# Substitutions in a nanobody against ClpS

The nanobody covers a mostly helical surface, bordered by strands, on the Clp protease adaptor ClpS from a Lentimicrobiaceae bacterium. Every structure and outcome here is computed, and none is measured.

Target sequence: MGTKEKTSVTPEVVEKEADLKNLILYNDDYNTFDFIIDSLVEVCGHDHNQAENCAIIAHHKGKCHIKKGNMDVIRPIYVEMTNRQITVEIV

Starting nanobody: QVQLQESGGGLVQAGGSLRLSCAASGNLSSVIAMGWYRQAPGKERELVASITSYGFPIYADSVKGRFTISRDNAKNTVYLQMNSLKPEDTAVYYCAALEVEEDEDDPGRYEAKQYWGQGTQVTVSS

A model of the two together, with the target as the first chain:
């Protein structure tokens, strides 16, 4: 009696580790610090101190991690930050 | 370990000026910025100004044109020159230093730690 092996390994692995994405904020010289900070609070769910620190880090180091999650969480944030003309990348 | 010592607070009339100083000591090698936050009664602490280790100033919109942040690298001291003071500038002002270290488990990701001074009262009377 042959047993059909379910090909579920890929979906489960993808749903656990491979599906987590990182949203990265990049430094820009266009937006004010207050606008970046407000956007991190309003769109990414940062508290104010977290947002302030991320904005400073992005300025000094060129980039800062701002959110981690599956694509269903990250994509709407990416779209809204991009609509605000804030430079972000999904990695 | 970073230690911060503020000075220069006090009482001043509206339209006046005041200069705050914050001397830093300890291991500053990973400190990327130092600055000033303030907290008025019943309000959350807010960023006033920060200056990076390379001398780039950052200001809250509410203080642009009135406040100037600067640093003296030889003294590890950051200054906040506050001009055209208003009663709404009344708050406890805290010096802060932002330390960033690379995450040892994820190189290229940075962990942030913030050090705070004891605070100095600034009161602007009408």
């Amino acid at each position: 009696m042959g047993t059909k092996e379910k090909t579920s390994v890929t979906p489960e692995v993808v749903e656990k580790e491979a599906d987590l994405k990182n949203l990265i904020l990049y430094n820009d010289d266009y937006n004010t610090f207050d606008f970046i900070i407000d956007s991190l609070v309003e769109v990414c769910g940062h508290d104010h101190n977290q947002a302030e620190n991320c904005a400073i880090i992005a300025h000094h180091k060129g980039k800062c991690h701002i959110k981690k999650g599956n694509m269903d969480v990250i994509r709407p944030i990416y779209v809204e930050m991009t609509n605000r003309q804030i430079t972000v990348e999904i990695v | 370990q970073v230690q911060l010592q503020e000075s220069g607070g006090g009482l001043v009339q509206a339209g006046g000026s005041l200069r705050l100083s914050c001397a830093a000591s300890g291991n500053l090698s990973s400190v990327i910025a130092m600055g000033w936050y303030r907290q008025a009664p019943g309000k959350e602490r807010e960023l006033v100004a920060s200056i990076t280790s390379y001398g780039f100033p950052i200001y809250a919109d509410s203080v642009k044109g009135r406040f100037t942040i600067s640093r003296d690298n030889a003294k590890n001291t950051v200054y906040l020159q506050m001009n055209s003071l208003k009663p709404e500038d009344t708050a406890v002002y805290y010096c802060a230093a932002l330390e960033v270290e690379e995450d040892e488990d994820d190189p290229g990701r940075y962990e942030a730690k913030q050090y705070w001074g004891q605070g100095t009262q600034v009161t602007v009377s009408s």

Numbering runs sequentially along each chain rather than following an antibody scheme. Each mutant is built on the running best and compared with it, and its substitutions carry forward only where stated.

## T52R and R109Q

Problem: Binder Thr52 in CDR2 rests against target His60, and binder Arg109 in CDR3 against target His65. How do T52R and R109Q alter the interaction?

Solution: The predicted interaction is diminished. The mutant has no reliable placement, so contacts cannot explain why.

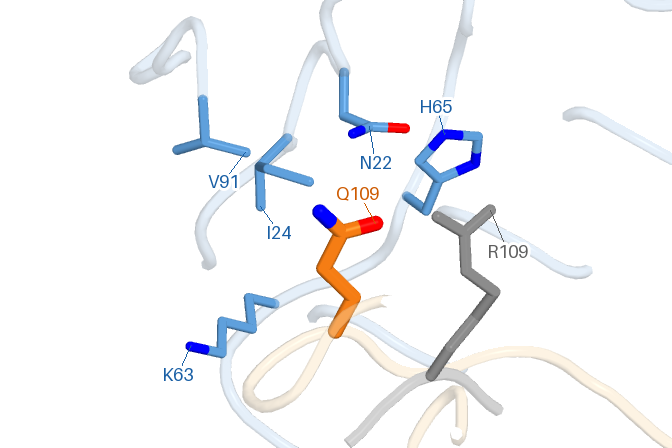
R109Q beside target Ile24, Lys63 and His65, with the old side chain gray, the new one orange and target residues blue. Only one of the repeated predictions is pictured each time, with dashes for its possible hydrogen bonds; the description keeps to bonds found in a majority of the models.

## I32Y and T52D

Problem: Binder Ile32 in CDR1 touches target Ile57 and His60, and binder Thr52 shares that histidine. Is the I32Y/T52D mutant a stronger binder?

Solution: No, it is predicted to be weaker. Its position is uncertain, and either substitution could be responsible.

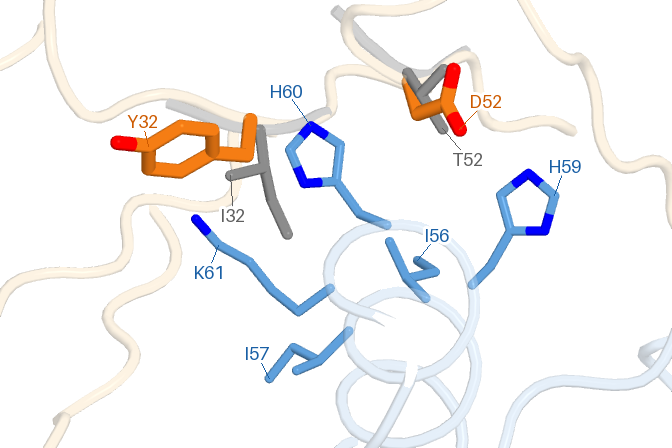
I32Y and T52D laid onto the earlier pose, near target Ile57 and His60.

## V100D

Problem: Binder Val100 in CDR3 leans on target Ile57. Would V100D help or hurt?

Solution: It is expected to hurt. No dependable pose emerges, but a carboxylate probably makes a poor partner for hydrophobic isoleucine.

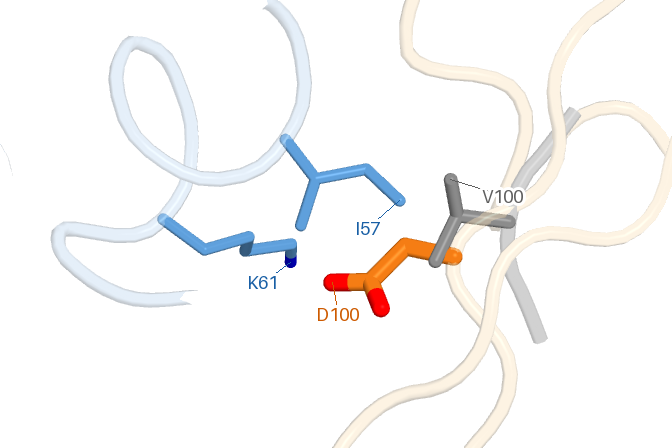
V100D with target Ile57 and Lys61.

## I32Q and Q114Y

Problem: Binder Ile32 meets target Ile57 and His60, while binder Gln114 in CDR3 hydrogen-bonds to target Asn49 and Asn53. True or false: I32Q with Q114Y would boost predicted affinity.

Solution: False; predicted affinity goes down. The new contacts are unclear, though the pair may sacrifice both nonpolar packing and amide hydrogen bonds.

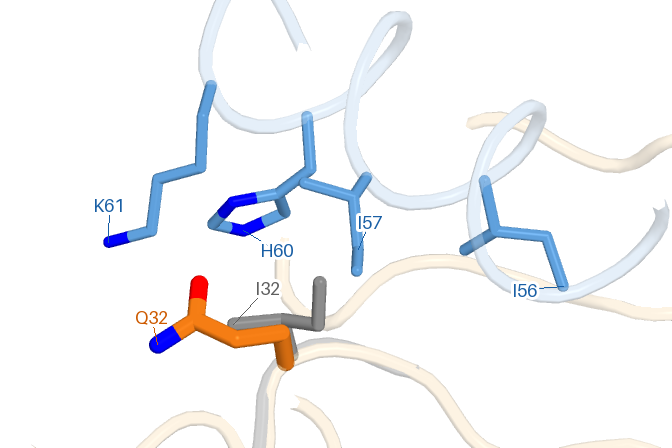
I32Q laid onto the earlier pose, near target Ile57 and His60.

## Q114L

Problem: The amide of binder Gln114 pairs with target Asn49 and Asn53. How does Q114L alter the interaction?

Solution: The modelled interaction is diminished. The placement is unreliable, but leucine's side chain cannot form hydrogen bonds, which is a likely cause.

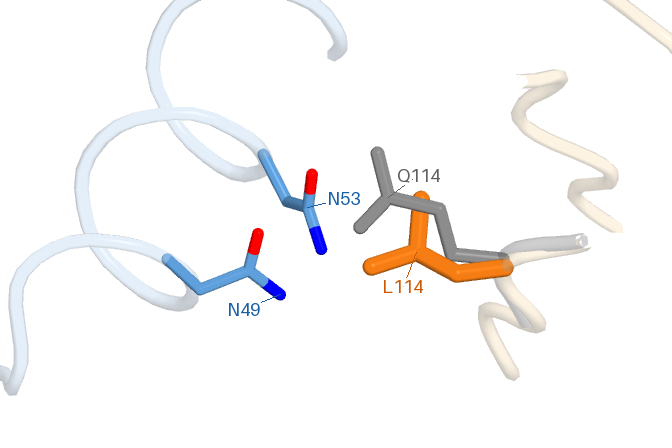
Q114L laid onto the earlier pose, near target Asn49 and Asn53.

## S53N and F56W

Problem: In CDR2, binder Ser53 hydrogen-bonds to target His60 and binder Phe56 lies against target His59. Is the S53N/F56W mutant a stronger binder?

Solution: No, computed binding is weaker, without a trustworthy pose. Both side chains grow, so crowding is possible.

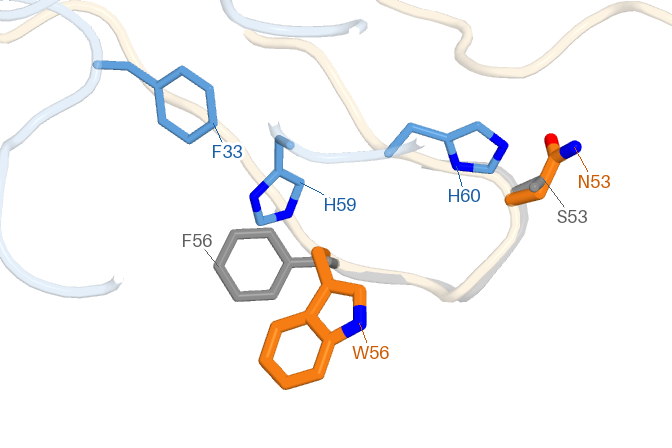
S53N and F56W with target Phe33, His59 and His60.

## F56L and Q114M

Problem: Binder Phe56 contacts target His59, and binder Gln114 bonds to target Asn49 and Asn53. Would F56L with Q114M help or hurt?

Solution: The pair is predicted to hurt, and the geometry is unresolved. Losing the amide may suffice, as Q114L suggests, so the effect of F56L is unknown.

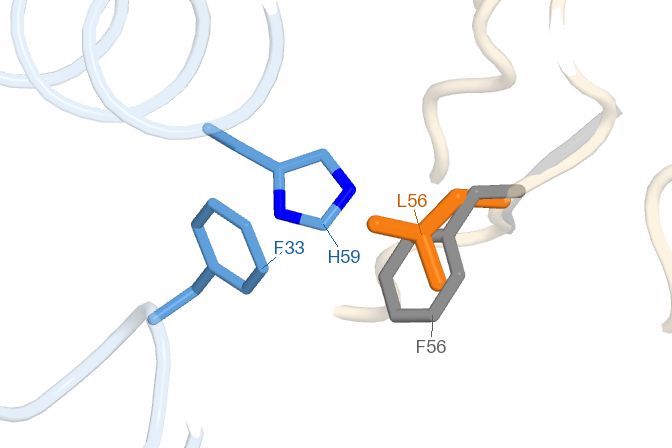
F56L laid onto the earlier pose, near target Phe33 and His59.

## Y54D

Problem: Binder Tyr54 in CDR2 sits against target His60. True or false: Y54D would boost predicted affinity.

Solution: True, predicted affinity rises greatly, and this mutant becomes the running best. Binder Asp54 only grazes target His59. Elsewhere, binder Tyr110 gains contact with target Ile57, while binder Asp61 stops packing against target Asp34. Since the new aspartate touches so little, the benefit may come from removing a bulky ring and letting the loops settle.

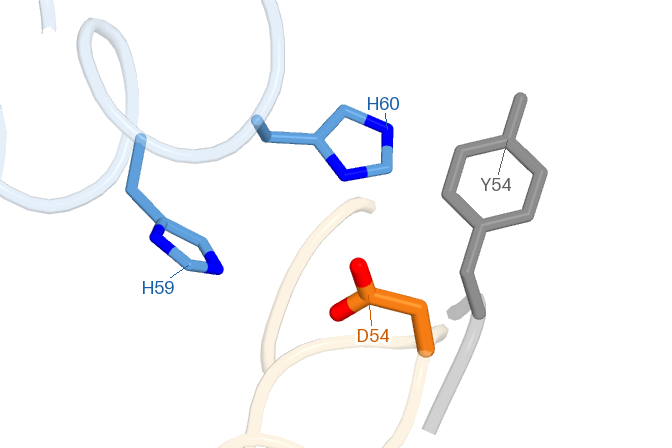
Y54D with target His59 and His60.

## S53D and Q114N

Problem: Binder Ser53 now only brushes target His60, while binder Gln114 still bonds to target Asn49 and Asn53. How do S53D and Q114N alter the interaction?

Solution: The predicted interaction is enhanced, and both are kept. Binder Asp53 hydrogen-bonds to target His60, and binder Asn114 holds both asparagines with a shorter amide. Backbone hydrogen bonds return between binder Leu47 and target Glu52, and between binder Asp61 and target Asp34. Either substitution could underlie the apparently snugger fit.

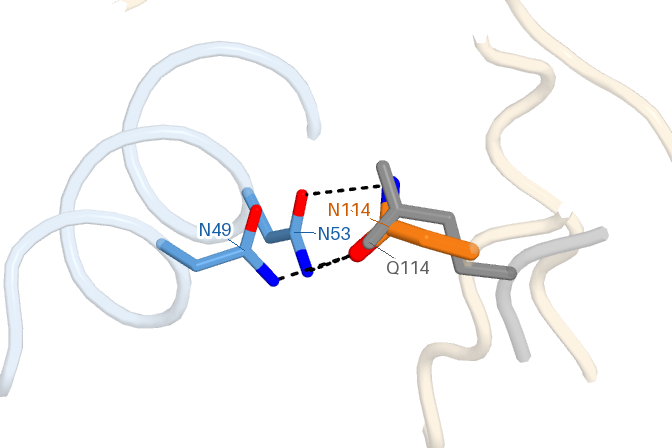
Q114N with target Asn49 and Asn53.

## S50D and G108W

Problem: Binder Ser50 in CDR2 skims target Ile56, and binder Gly108 in CDR3 scarcely reaches target Lys63 and His65. Is the S50D/G108W mutant a stronger binder?

Solution: No, it is predicted to be far weaker. Binder Trp108 reaches target Ile24, His65 and Val91, but binder Asp50 presses on target Ile56. Burying that charge may be costly, as may losing glycine's flexibility.

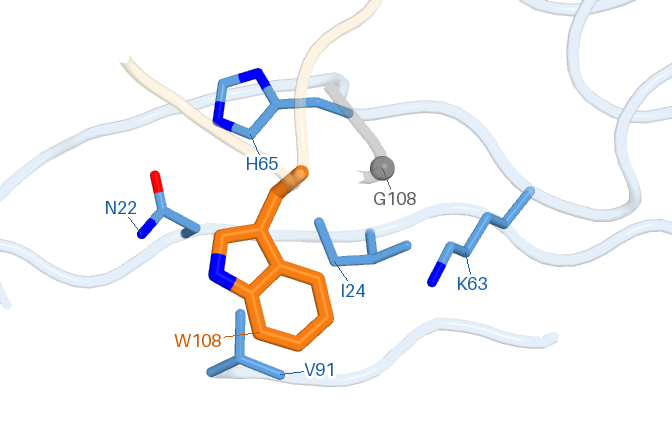
G108W with target Ile24, His65 and Val91.

## D106W and R109F

Problem: Binder Asp106 in CDR3 hardly contacts target His65. Binder Arg109 hydrogen-bonds to target Asn22 and His65, near the similarly charged target Lys68. Would D106W with R109F help or hurt?

Solution: They are predicted to help, and both join the running best. Binder Trp106 covers target Asn22, Ile24 and His65, and binder Phe109 covers target Ile24, Lys63 and His65, although binder Tyr110 leaves target Ile57. Aromatic packing over the strands and reduced repulsion plausibly outweigh the lost hydrogen bonds.

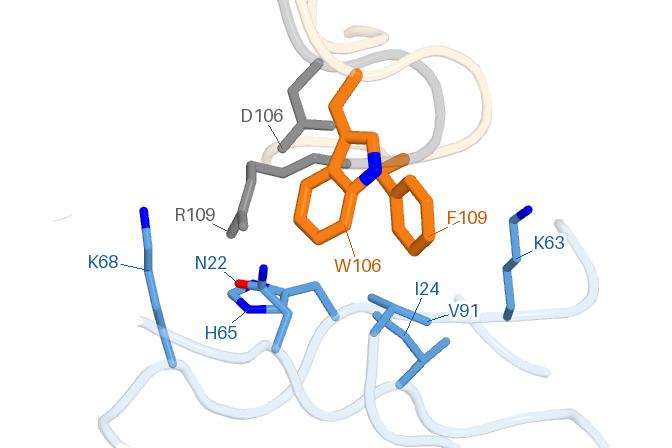
D106W and R109F with target Asn22, Ile24, Lys63, His65 and Lys68.

## A33R

Problem: Binder Ala33 in CDR1 lightly touches target Ile56. True or false: A33R would boost predicted affinity.

Solution: False; predicted affinity falls sharply. Binder Arg33 forms a salt bridge with target Glu52, hydrogen-bonds to target Asn53 and lies along target Ile56, yet binder Ile32 loses target Ile57. Accommodating so long a side chain probably costs more than its new bonds repay.

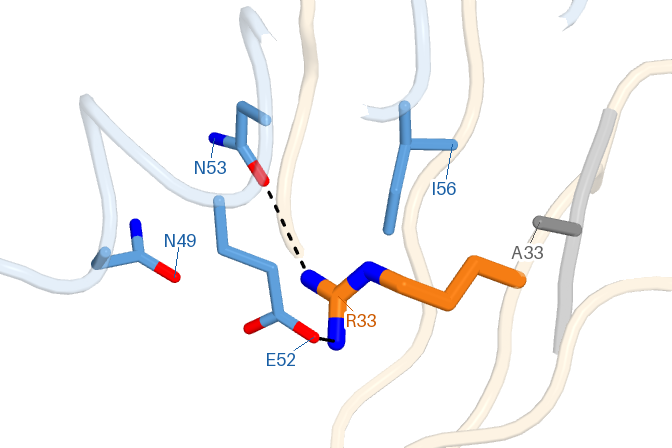
A33R with target Glu52, Asn53 and Ile56.

## L98I

Problem: Binder Leu98 in CDR3 nestles against target Asn53 and Ile56. How does L98I alter the interaction?

Solution: The computed interaction is diminished. Binder Ile98 retains only target Ile56, and binder Asn114 loses its bond to target Asn49. Branching closer to the backbone seems to fit this spot less well.

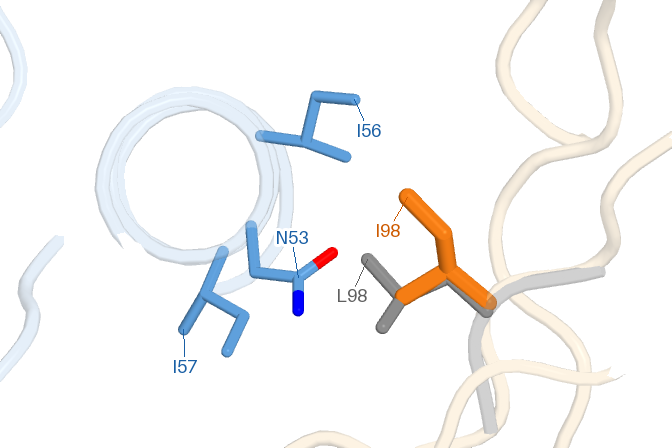
L98I with target Asn53, Ile56 and Ile57.

## I58L

Problem: Binder Ile58 in CDR2 abuts target Phe33. Is the I58L mutant a stronger binder?

Solution: No, it is predicted to bind about as well, and isoleucine stays. Leucine meets the same ring, suggesting that either hydrophobic shape serves.

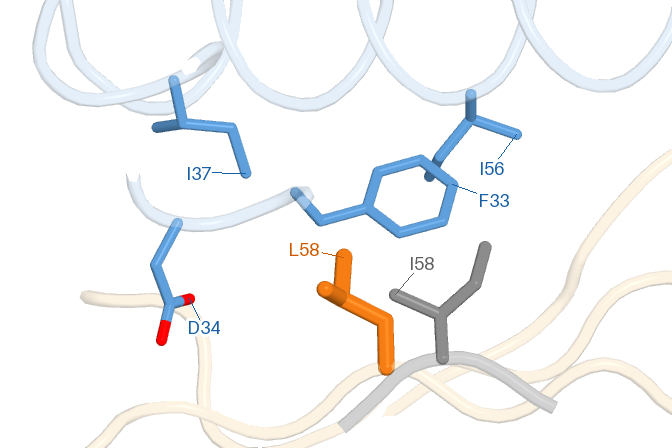
I58L with target Phe33, Ile37 and Ile56.

## M34I and D54N

Problem: Neither binder Met34 in CDR1 nor binder Asp54 consistently touches the target. Would M34I with D54N help or hurt?

Solution: They are expected to help, and both are kept. Neither new residue makes lasting contact, so the contacts leave this gain unexplained.

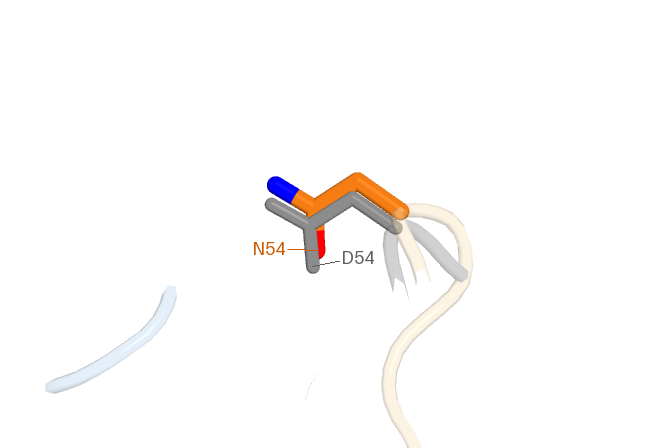
D54N, with no target residue close enough to draw.

## I32L and Y110K

Problem: Binder Ile32 rests on target Ile57 and His60, and binder Tyr110 in CDR3 on target Lys61. True or false: I32L with Y110K would boost predicted affinity.

Solution: False; predicted affinity drops steeply. Binder Leu32 adds target Lys61 to its contacts, but binder Lys110 disengages and binder Phe109 loses target Ile24 and Lys63. Repulsion between the lysines may unsettle CDR3, though I32L could also contribute.

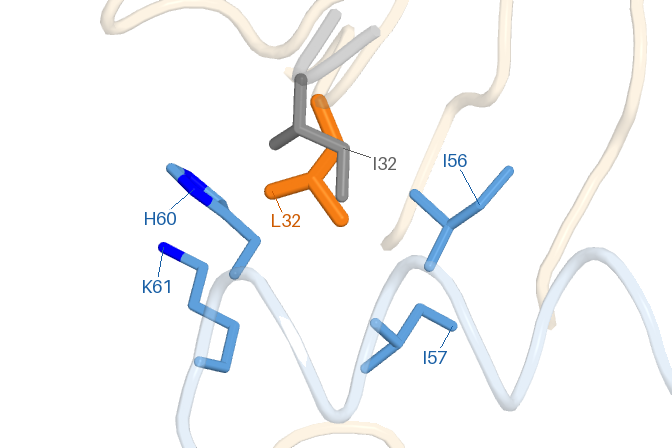
I32L with target Ile57, His60 and Lys61.

## N114E

Problem: Binder Asn114 hydrogen-bonds to target Asn49 and Asn53. How does N114E alter the interaction?

Solution: The predicted interaction is greatly diminished. Glutamate keeps both partners, but binder Tyr37 loses target Glu52 and binder Trp106 loses target Ile24 and His65. A longer, negatively charged side chain on the helix bearing target Glu52 may shift the whole binder.

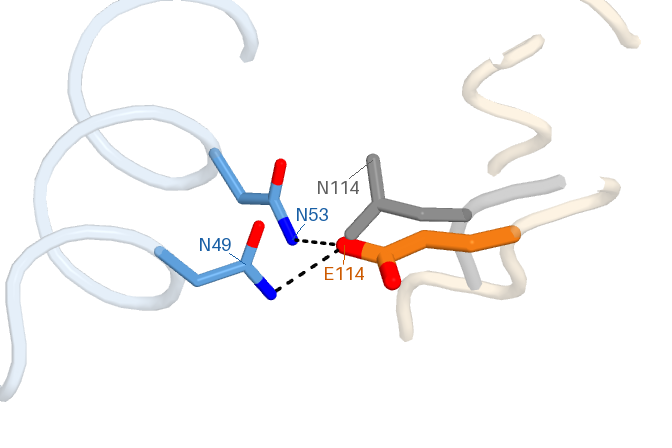
N114E with target Asn49 and Asn53.

## V100W and Y110A

Problem: Binder Val100 touches target Ile57, and binder Tyr110 lies along target Lys61. Is the V100W/Y110A mutant a stronger binder?

Solution: No, modelled binding is much weaker. Binder Trp100 spans target Ile57 and Lys61, while binder Ala110 makes no stable contact. Despite a new backbone hydrogen bond from binder Gly108 to target His65, binder Trp106 and Phe109 both lose strand contacts. The added bulk, the missing ring or both may displace CDR3.

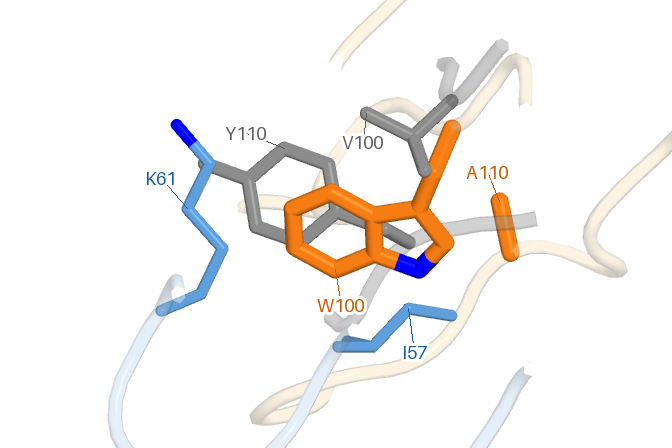
V100W and Y110A with target Ile57 and Lys61.

## I32W

Problem: Binder Ile32 fits against target Ile57 and His60. Would I32W help or hurt?

Solution: It is predicted to hurt badly. Tryptophan keeps both partners and adds target Lys61, but binder Trp106 loses target Asn22, Ile24 and His65. The large ring probably levers that part of CDR3 off the strands.

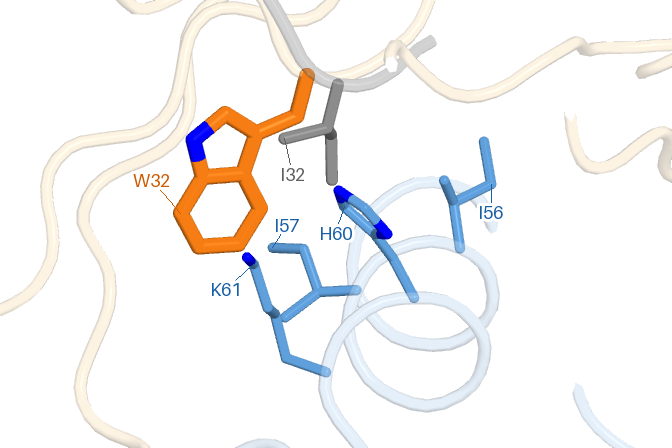
I32W with target Ile57, His60 and Lys61.

## The resulting design

The overall best is the M34I/D54N mutant, which differs from the start by M34I, S53D, Y54N, D106W, R109F and Q114N. It is predicted to bind far better than the starting nanobody, and its interface is modelled with confidence.

Final sequence: QVQLQESGGGLVQAGGSLRLSCAASGNLSSVIAIGWYRQAPGKERELVASITDNGFPIYADSVKGRFTISRDNAKNTVYLQMNSLKPEDTAVYYCAALEVEEDEDWPGFYEAKNYWGQGTQVTVSS

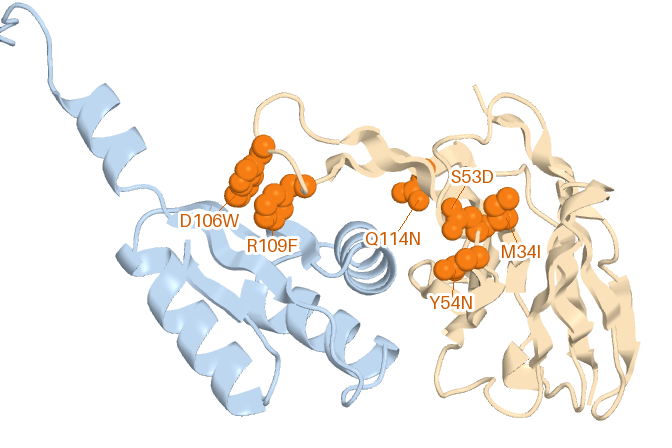
The whole final complex, with the target pale blue, the binder pale orange and side chains that differ from the start as orange spheres.

## What does this target want from a binder?

Against the helix carrying target Ile56 and Ile57, the predictions favor moderately sized aliphatic side chains: binder Ile32, Leu98 and Val100. Binder position 58, facing target Phe33, accepts isoleucine or leucine. The favored polar contacts are a neutral amide at binder 114 for target Asn49 and Asn53, and binder Asp53, tested only alongside Q114N, for target His60.

The best design also keeps binder Thr52 and Phe56 on the target's helical histidines and binder Tyr110 on target Lys61, while the aromatic pair of binder Trp106 and Phe109 covers the strands. Binder position 54 does better with a small polar residue than with tyrosine.

The predictions disfavor bulk at binder 32, arginine at 33, negative charge at 100 or 114, and a hydrophobic residue at 114. Extra local contacts tend not to pay when several established ones are lost elsewhere.